Student: The target is the flagellar export chaperone FliS from Microbacteriaceae: MPTAAQTYRDNAILSASPSRLLTMLYDRLLLDLNTAKDALDAGDLAVADYRLTHAVDILSALAGSLRLDVWNAAESLLGLYIYVSNALIHCRVTRDVTLVIEAVALLEPLRQAWHQAADSLSAGTSWEVDAADDNSEVVAIA

The starting minibinder is: MSKSDLSLEEAPEDQAEGLVELLGLDPDKVESLEELEKGYKKIEYLIFGDDDNEDEEEDKEELRAFFEKQVEKFKSQ

Here is the predicted structure of the unmutated complex.
Amino acid sequence: MPTAAQTYRDNAILSASPSRLLTMLYDRLLLDLNTAKDALDAGDLAVADYRLTHAVDILSALAGSLRLDVWNAAESLLGLYIYVSNALIHCRVTRDVTLVIEAVALLEPLRQAWHQAADSLSAGTSWEVDAADDNSEVVAIA
Amino acid sequence: MSKSDLSLEEAPEDQAEGLVELLGLDPDKVESLEELEKGYKKIEYLIFGDDDNEDEEEDKEELRAFFEKQVEKFKSQ
């Protein structure tokens, strides 16, 4: 029976998937935004500026990764990424922390959705499942 | 409304594939190991930032393993 240390090491060596890279990126994006919020509240403008700039860099990569001709939601998501990016750029000028609070509110549900989707893919074959089965009435979040 | 109208579960996979391609991390599309290394430095910056990440070692090892896999794929061509 392997030791707990061997089991832990084996898990730590596992390679990231592309979906895992995306969730890591979203996790960092929200970390940047929450850190920037705290920095603005504390008057630490150097930290706020760095975190806001890095968040905009993440949003630029996310926007550029979208394949607009592949799926219906891509245009709406692009619009969201651009809206949030502009808000963060304005926050660097205005120091209006409410722009960061709004960005968090808009992006946190997406971070959670991406983690749920990535968990479904890693749980086996769920990305391959589905033309025919389930028939569950997955209703869009309306 | 049927579930087939809504493909949010597939959106992360498509965006993730686009990200790998955008950043030069697809070994089938780059022309050199140097391009893969540049892609690795870019994604490392995006996930961990420049210089305050030393305490995220598990995630860094996971990313390094991804990169090493891409390098192995490139060399096998």

Tutor: Every structure and outcome we discuss is a computed prediction, not a laboratory measurement.

Student: What does G49N+D59L+K69Y do?

Tutor: It is predicted to bind much more weakly than the starting design. In the binder's third helix, Leu59 still rests against target Met24 but cannot make Asp59's salt bridge to target Arg20. That loss may outweigh the new packing of loop residue Asn49 against target Tyr50 and His54, and of Tyr69 against target Ile13.

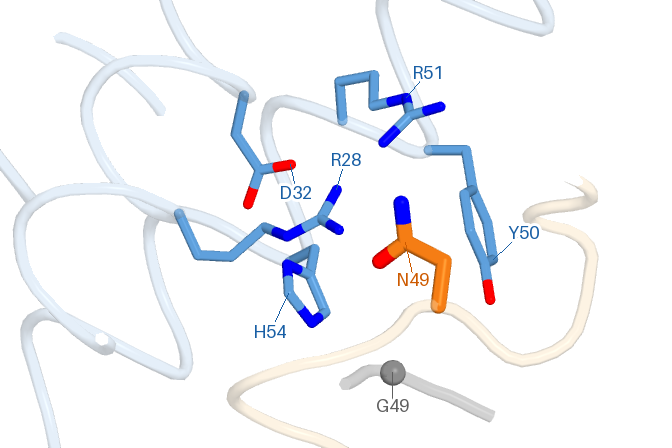
G49N beside target Arg28, Asp32, Tyr50, Arg51 and His54, with the old side chain gray, the new one orange and target residues blue. These views use one predicted model apiece and draw its polar contacts as dashes; the discussion ignores those that don't recur across predictions.

Student: And E21Y+E58I+K69S?

Tutor: This candidate scores below the start. Replacing Glu21 in the binder's first helix removes a salt bridge to target Arg67, the likeliest cost. Tyr21 and Ser69 find no lasting partner, and Ile58 only grazes target Leu14.

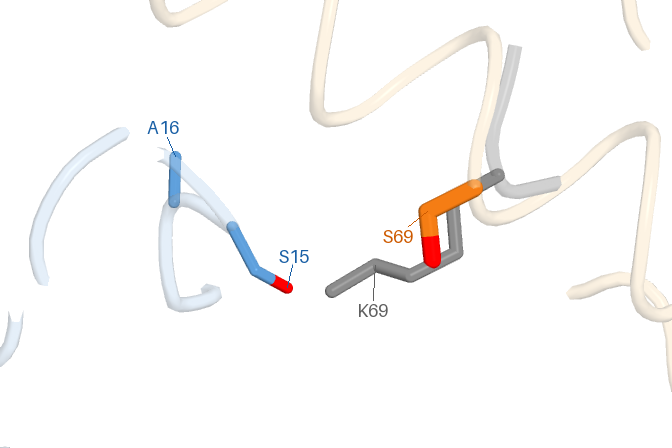
K69S near target Ser15 and Ala16.

Student: How does S2D+F48Y+A65E fare?

Tutor: It is predicted to impair binding. Binder position 2 stays off the target, and Tyr48, in the second helix, keeps the backbone hydrogen bond to target Arg28. Glu65 loses alanine's close fit against target Ser15, and binder Glu62 loses its backbone bond to target Ala16, so the third helix may sit less well.

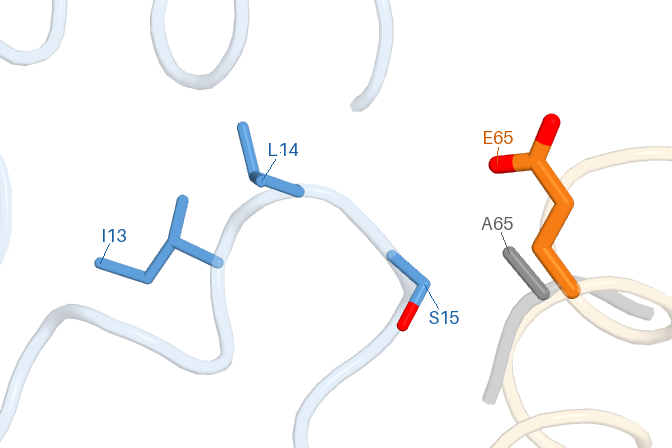
A65E near target Ile13, Leu14 and Ser15.

Student: What about L8W+F48W?

Tutor: Predicted binding is far weaker. Leu8, in the first helix, only brushed target Trp114, and Trp8 settles against nothing. Trp48 retains the bond to target Arg28, but the binder shifts, separating its Asp59 from target Arg20 and Met24. The bulky rings may be hard to accommodate.

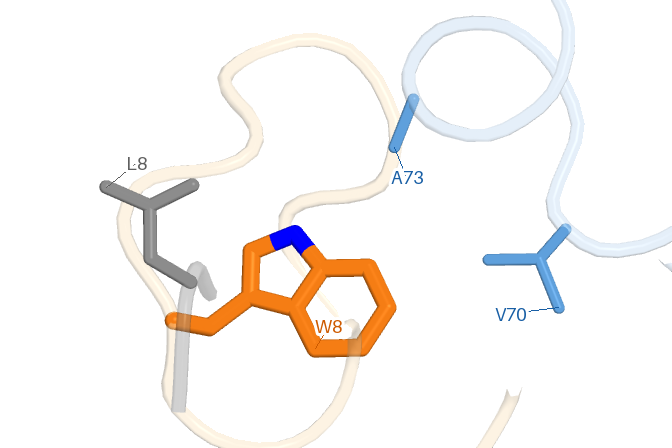
L8W near target Val70 and Ala73.

Student: What happens with E13Q+E17T in the first helix?

Tutor: Predicted binding is essentially unchanged, so the start remains the current lead. Gln13 lies against target Leu121 as glutamate did. Thr17 replaces a salt bridge to target Arg67 with packing, perhaps tolerable because binder Asp14 and Glu21 still pair with that arginine.

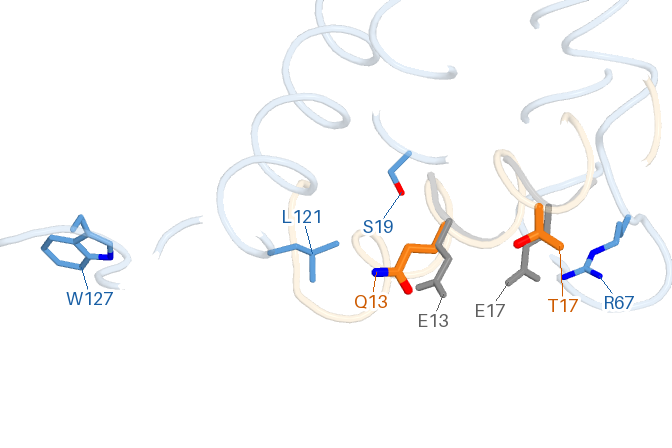
E13Q+E17T with target Ser19, Arg67, Leu121 and Trp127.

Student: And L46D+N53A?

Tutor: That scores below the current lead. Asp46, in the second helix, preserves the backbone bond to target His54 but loses leucine's packing against target Asp57 and Ile58. A carboxylate probably suits neither that acidic neighbor nor the hydrophobic one. Loop position 53 has no stable contact either way.

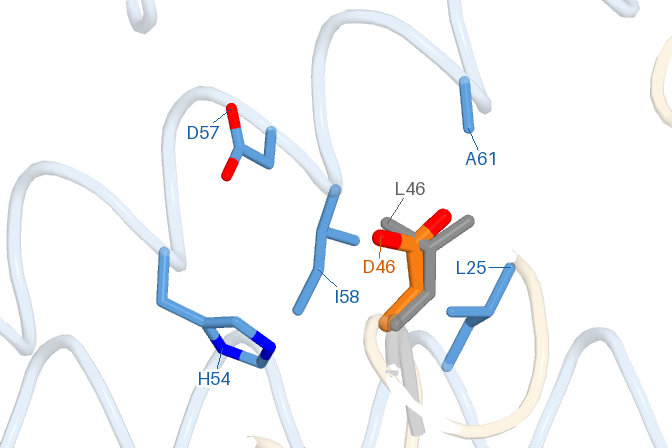
L46D among target Leu25, His54, Asp57, Ile58 and Ala61.

Student: What comes of F48K+E58R+L63K?

Tutor: The candidate is predicted to bind much more weakly. Arg58 gains a salt bridge to target Asp10 and Lys48 reaches target Ile13, but the binder moves and its Asp59 leaves target Arg20 and Met24. Putting lysines in place of hydrophobic Phe48 and Leu63 may unsettle the second and third helices.

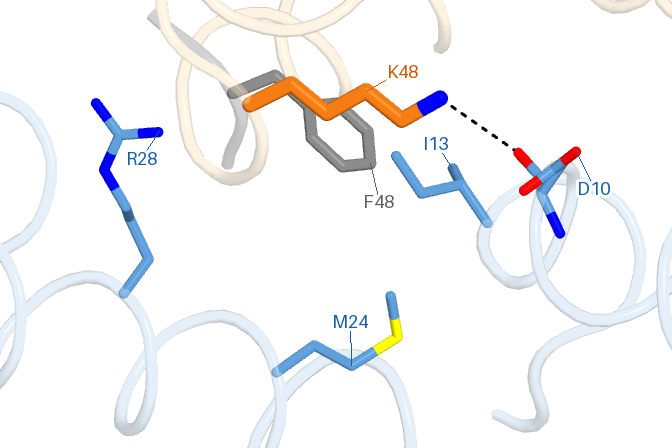
F48K with target Asp10, Ile13, Met24 and Arg28.

Student: How about K3P+F48L+G49D?

Tutor: These substitutions are predicted to impair binding. Asp49 forms a salt bridge with target Arg51, but its binder neighbors lose backbone hydrogen bonds: position 48 to target Arg28, and Asp50 to target Tyr50. The loop may depend on glycine's flexibility. Pro3, like the lysine, stays clear of the target.

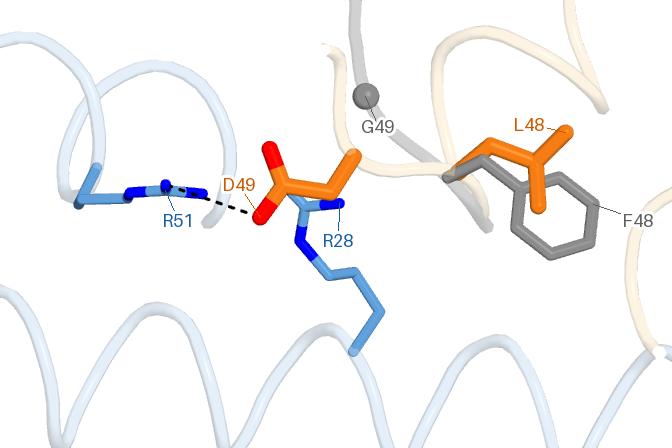
G49D+F48L near target Arg28 and Arg51, with the old binder overlaid on the new pose.

Student: And D52G+E62V?

Tutor: It scores about level with the current lead. In the third helix, Val62 gives up glutamate's salt bridge to target Arg20 and backbone bond to target Ala16, but nestles against target Ala12, Ala16 and Met24. Hydrophobic packing apparently compensates. Loop position 52 remains uninvolved.

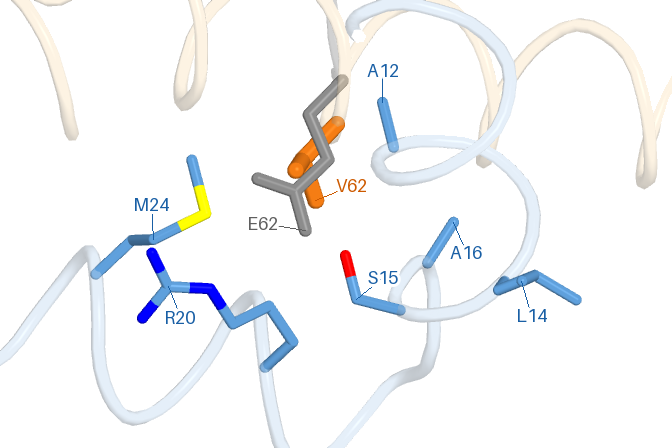
E62V among target Ala12, Leu14, Ser15, Ala16, Arg20 and Met24.

Student: What does D50F+E62R give?

Tutor: Weaker predicted binding. Phe50 keeps the loop's backbone bond to target Tyr50, while Arg62 leaves target Ala16 and Arg20 for Ile13. The binder shifts, also breaking its Asp59 salt bridge. Repulsion between the new arginine and target Arg20 is a plausible cause.

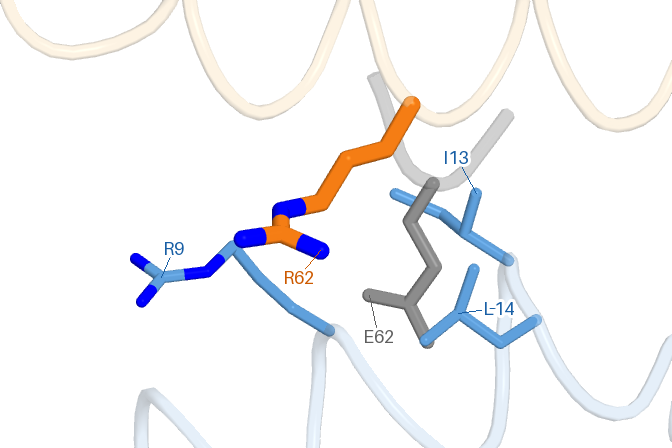
E62R near target Arg9, Ile13 and Leu14, with the old binder overlaid on the new pose.

Student: And E13K+E61D+F66V?

Tutor: This scores below the current lead. Lys13 lets go of target Leu121, and Val66, in the third helix, loses phenylalanine's packing against target Ala16 and Leu21. Position 61 has no lasting contact before or after. The binder repositions, perhaps because valine is too small to fill the ring's place.

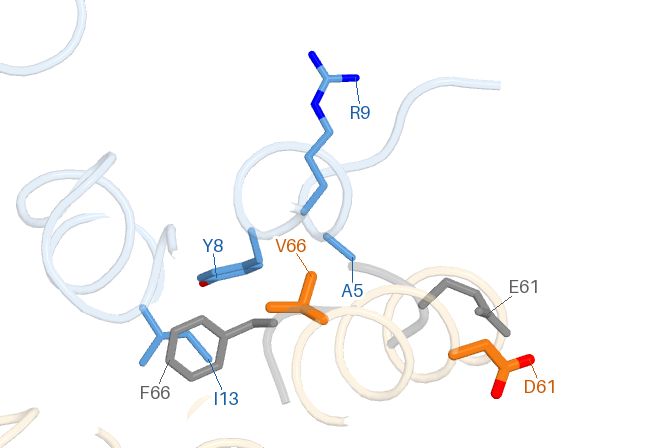
F66V+E61D near target Ala5, Tyr8, Arg9 and Ile13, with the old binder overlaid on the new pose.

Student: What about E62W+A65P?

Tutor: The pair is predicted to bind more weakly. Trp62 spreads over target Ile13, Arg20, Leu21 and Met24, but glutamate's polar bonds are gone, Pro65 loses touch with target Ser15, and the binding position changes. Proline inside the third helix may distort it.

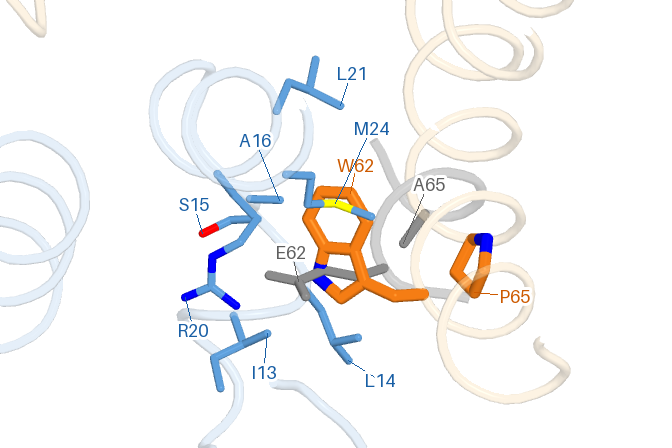
E62W+A65P with target Ile13, Leu14, Ser15, Ala16, Arg20, Leu21 and Met24.

Student: How does K3L+D59N compare?

Tutor: It scores about the same as the current lead. Asn59 hydrogen-bonds to target Arg20 and still packs against Met24, suggesting that a polar partner can suffice without a charge. Leu3, near the binder's N-terminus, reaches target Val138 with no evident net benefit.

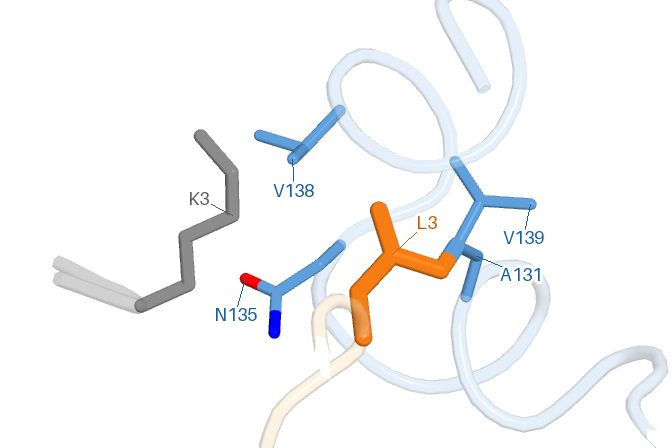
K3L near target Ala131, Asn135, Val138 and Val139, with the old binder overlaid on the new pose.

Student: And E13P+Q15Y+L22F, all in the first helix?

Tutor: This candidate is predicted to bind more tightly and becomes the current lead. Gln15 hydrogen-bonded to target Ser65, Tyr81 and the Leu62 backbone. Tyr15 instead packs against target Ser19, Leu22, Trp114, Ala117 and Leu121, a largely hydrophobic patch suited to a ring. Phe22 adds target Ser65 to leucine's contacts with Ala61 and Gly64, while Pro13 only skims target Leu121. The aromatic packing probably helps, though no substitution is tested alone.

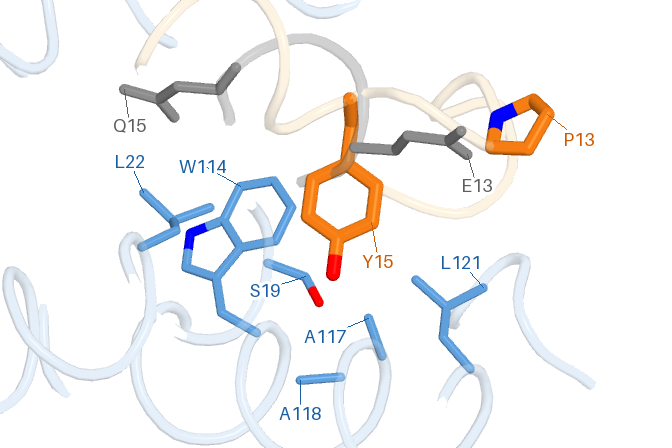
Q15Y+E13P with target Ser19, Leu22, Trp114, Ala117, Ala118 and Leu121, with the old binder overlaid on the new pose.

Student: What does P12L+Y45H do on that background?

Tutor: It is predicted to improve binding, so it is carried forward as the current lead. Pro12 rested on target Trp71, whereas Leu12 reaches from the first helix to target Ser19, Trp114, Ala117, Ala118 and Leu121. In the second helix, His45 keeps tyrosine's contacts with target His54 but drops the hydrogen bond to target Asp57. Leucine's hydrophobic fit is the likelier source of the gain.

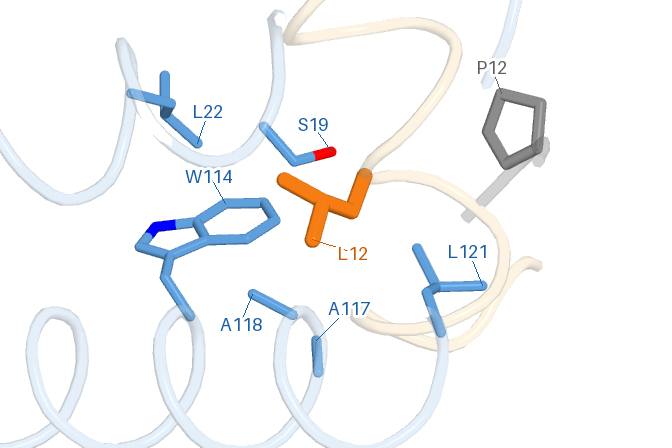
P12L among target Ser19, Leu22, Trp114, Ala117, Ala118 and Leu121, with the old binder overlaid on the new pose.

Student: And L23A+F48M+D50K?

Tutor: That scores below the current lead. Met48's backbone bonds to target His54 instead of Arg28, and Lys50 merely packs against target Tyr50, without aspartate's backbone bond. Ala23 loses a faint contact with target Ala61, and binder Asp14 parts from target Arg67. The lost polar links may explain the decline.

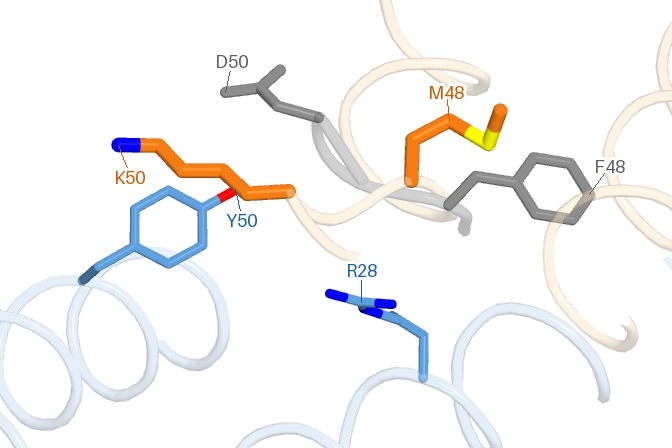
F48M+D50K near target Arg28 and Tyr50.

Student: What about K3A+I43M?

Tutor: Predicted binding hardly changes, and the current lead stays. Lys3 now packs against target Asp69 and pairs with Glu75; Ala3 exchanges these for target Trp71 and Asn72. In the second helix, Met43 keeps isoleucine's contact with target Leu25 and adds Leu21. The changes may be minor or may offset each other.

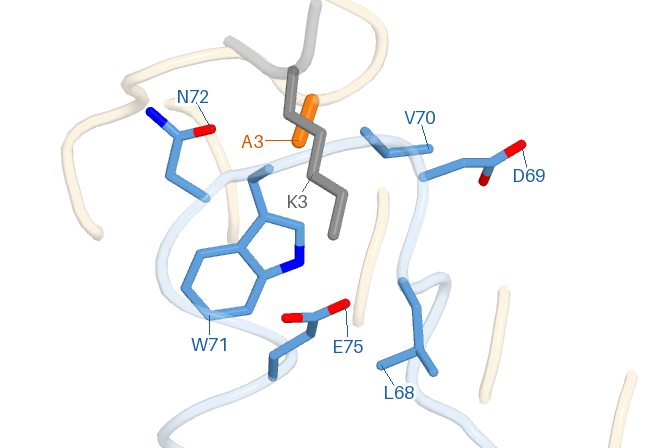
K3A near target Leu68, Asp69, Val70, Trp71, Asn72 and Glu75.

Student: Which design is best overall?

Tutor: The one carrying P12L+E13P+Q15Y+L22F+Y45H, which scores above the start and has a confidently predicted interface: MSKSDLSLEEALPDYAEGLVEFLGLDPDKVESLEELEKGYKKIEHLIFGDDDNEDEEEDKEELRAFFEKQVEKFKSQ

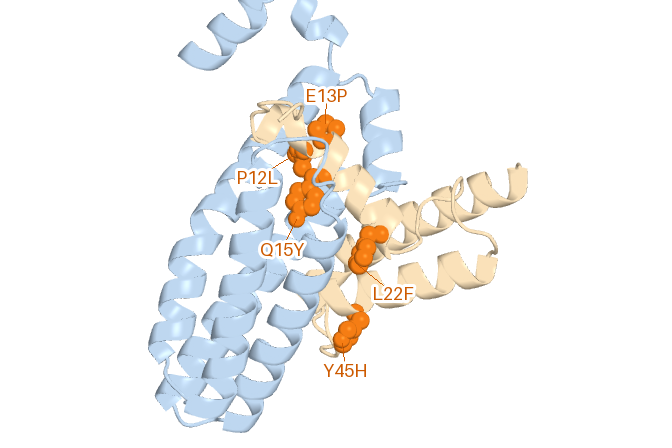
The final complex, with the target pale blue, the binder pale orange and side chains that differ from the start as orange spheres.

Student: So what does this target want from a binder?

Tutor: The predictions favor hydrophobic and aromatic side chains along the first helix. Binder Leu12 covers the patch around target Trp114 and Leu121, Leu19 meets target Leu21, Leu22 and Leu25, and Phe22 lies over target Ala61 and Gly64. In the final model, binder Tyr15 sits by target Leu22, Leu66 and Trp114, hydrogen-bonding to Tyr81 and the Leu62 backbone. Acidic binder residues at 14 and 21 pair with target Arg67, while Glu17 appears replaceable.

Elsewhere, they favor hydrophobic Leu46, Ile47 and Phe66 against the target's nonpolar surface, aspartate or asparagine at 59 facing target Arg20, and glutamate or valine at 62. Binder Phe48, Gly49 and Asp50 seem worth keeping for the backbone bonds to target Arg28 and Tyr50.

They argue against a charge at binder position 46, arginine or tryptophan at 62, and replacing Ala65 with glutamate or proline or Phe66 with valine. Since the substitutions come in groups, each single-position preference remains an inference.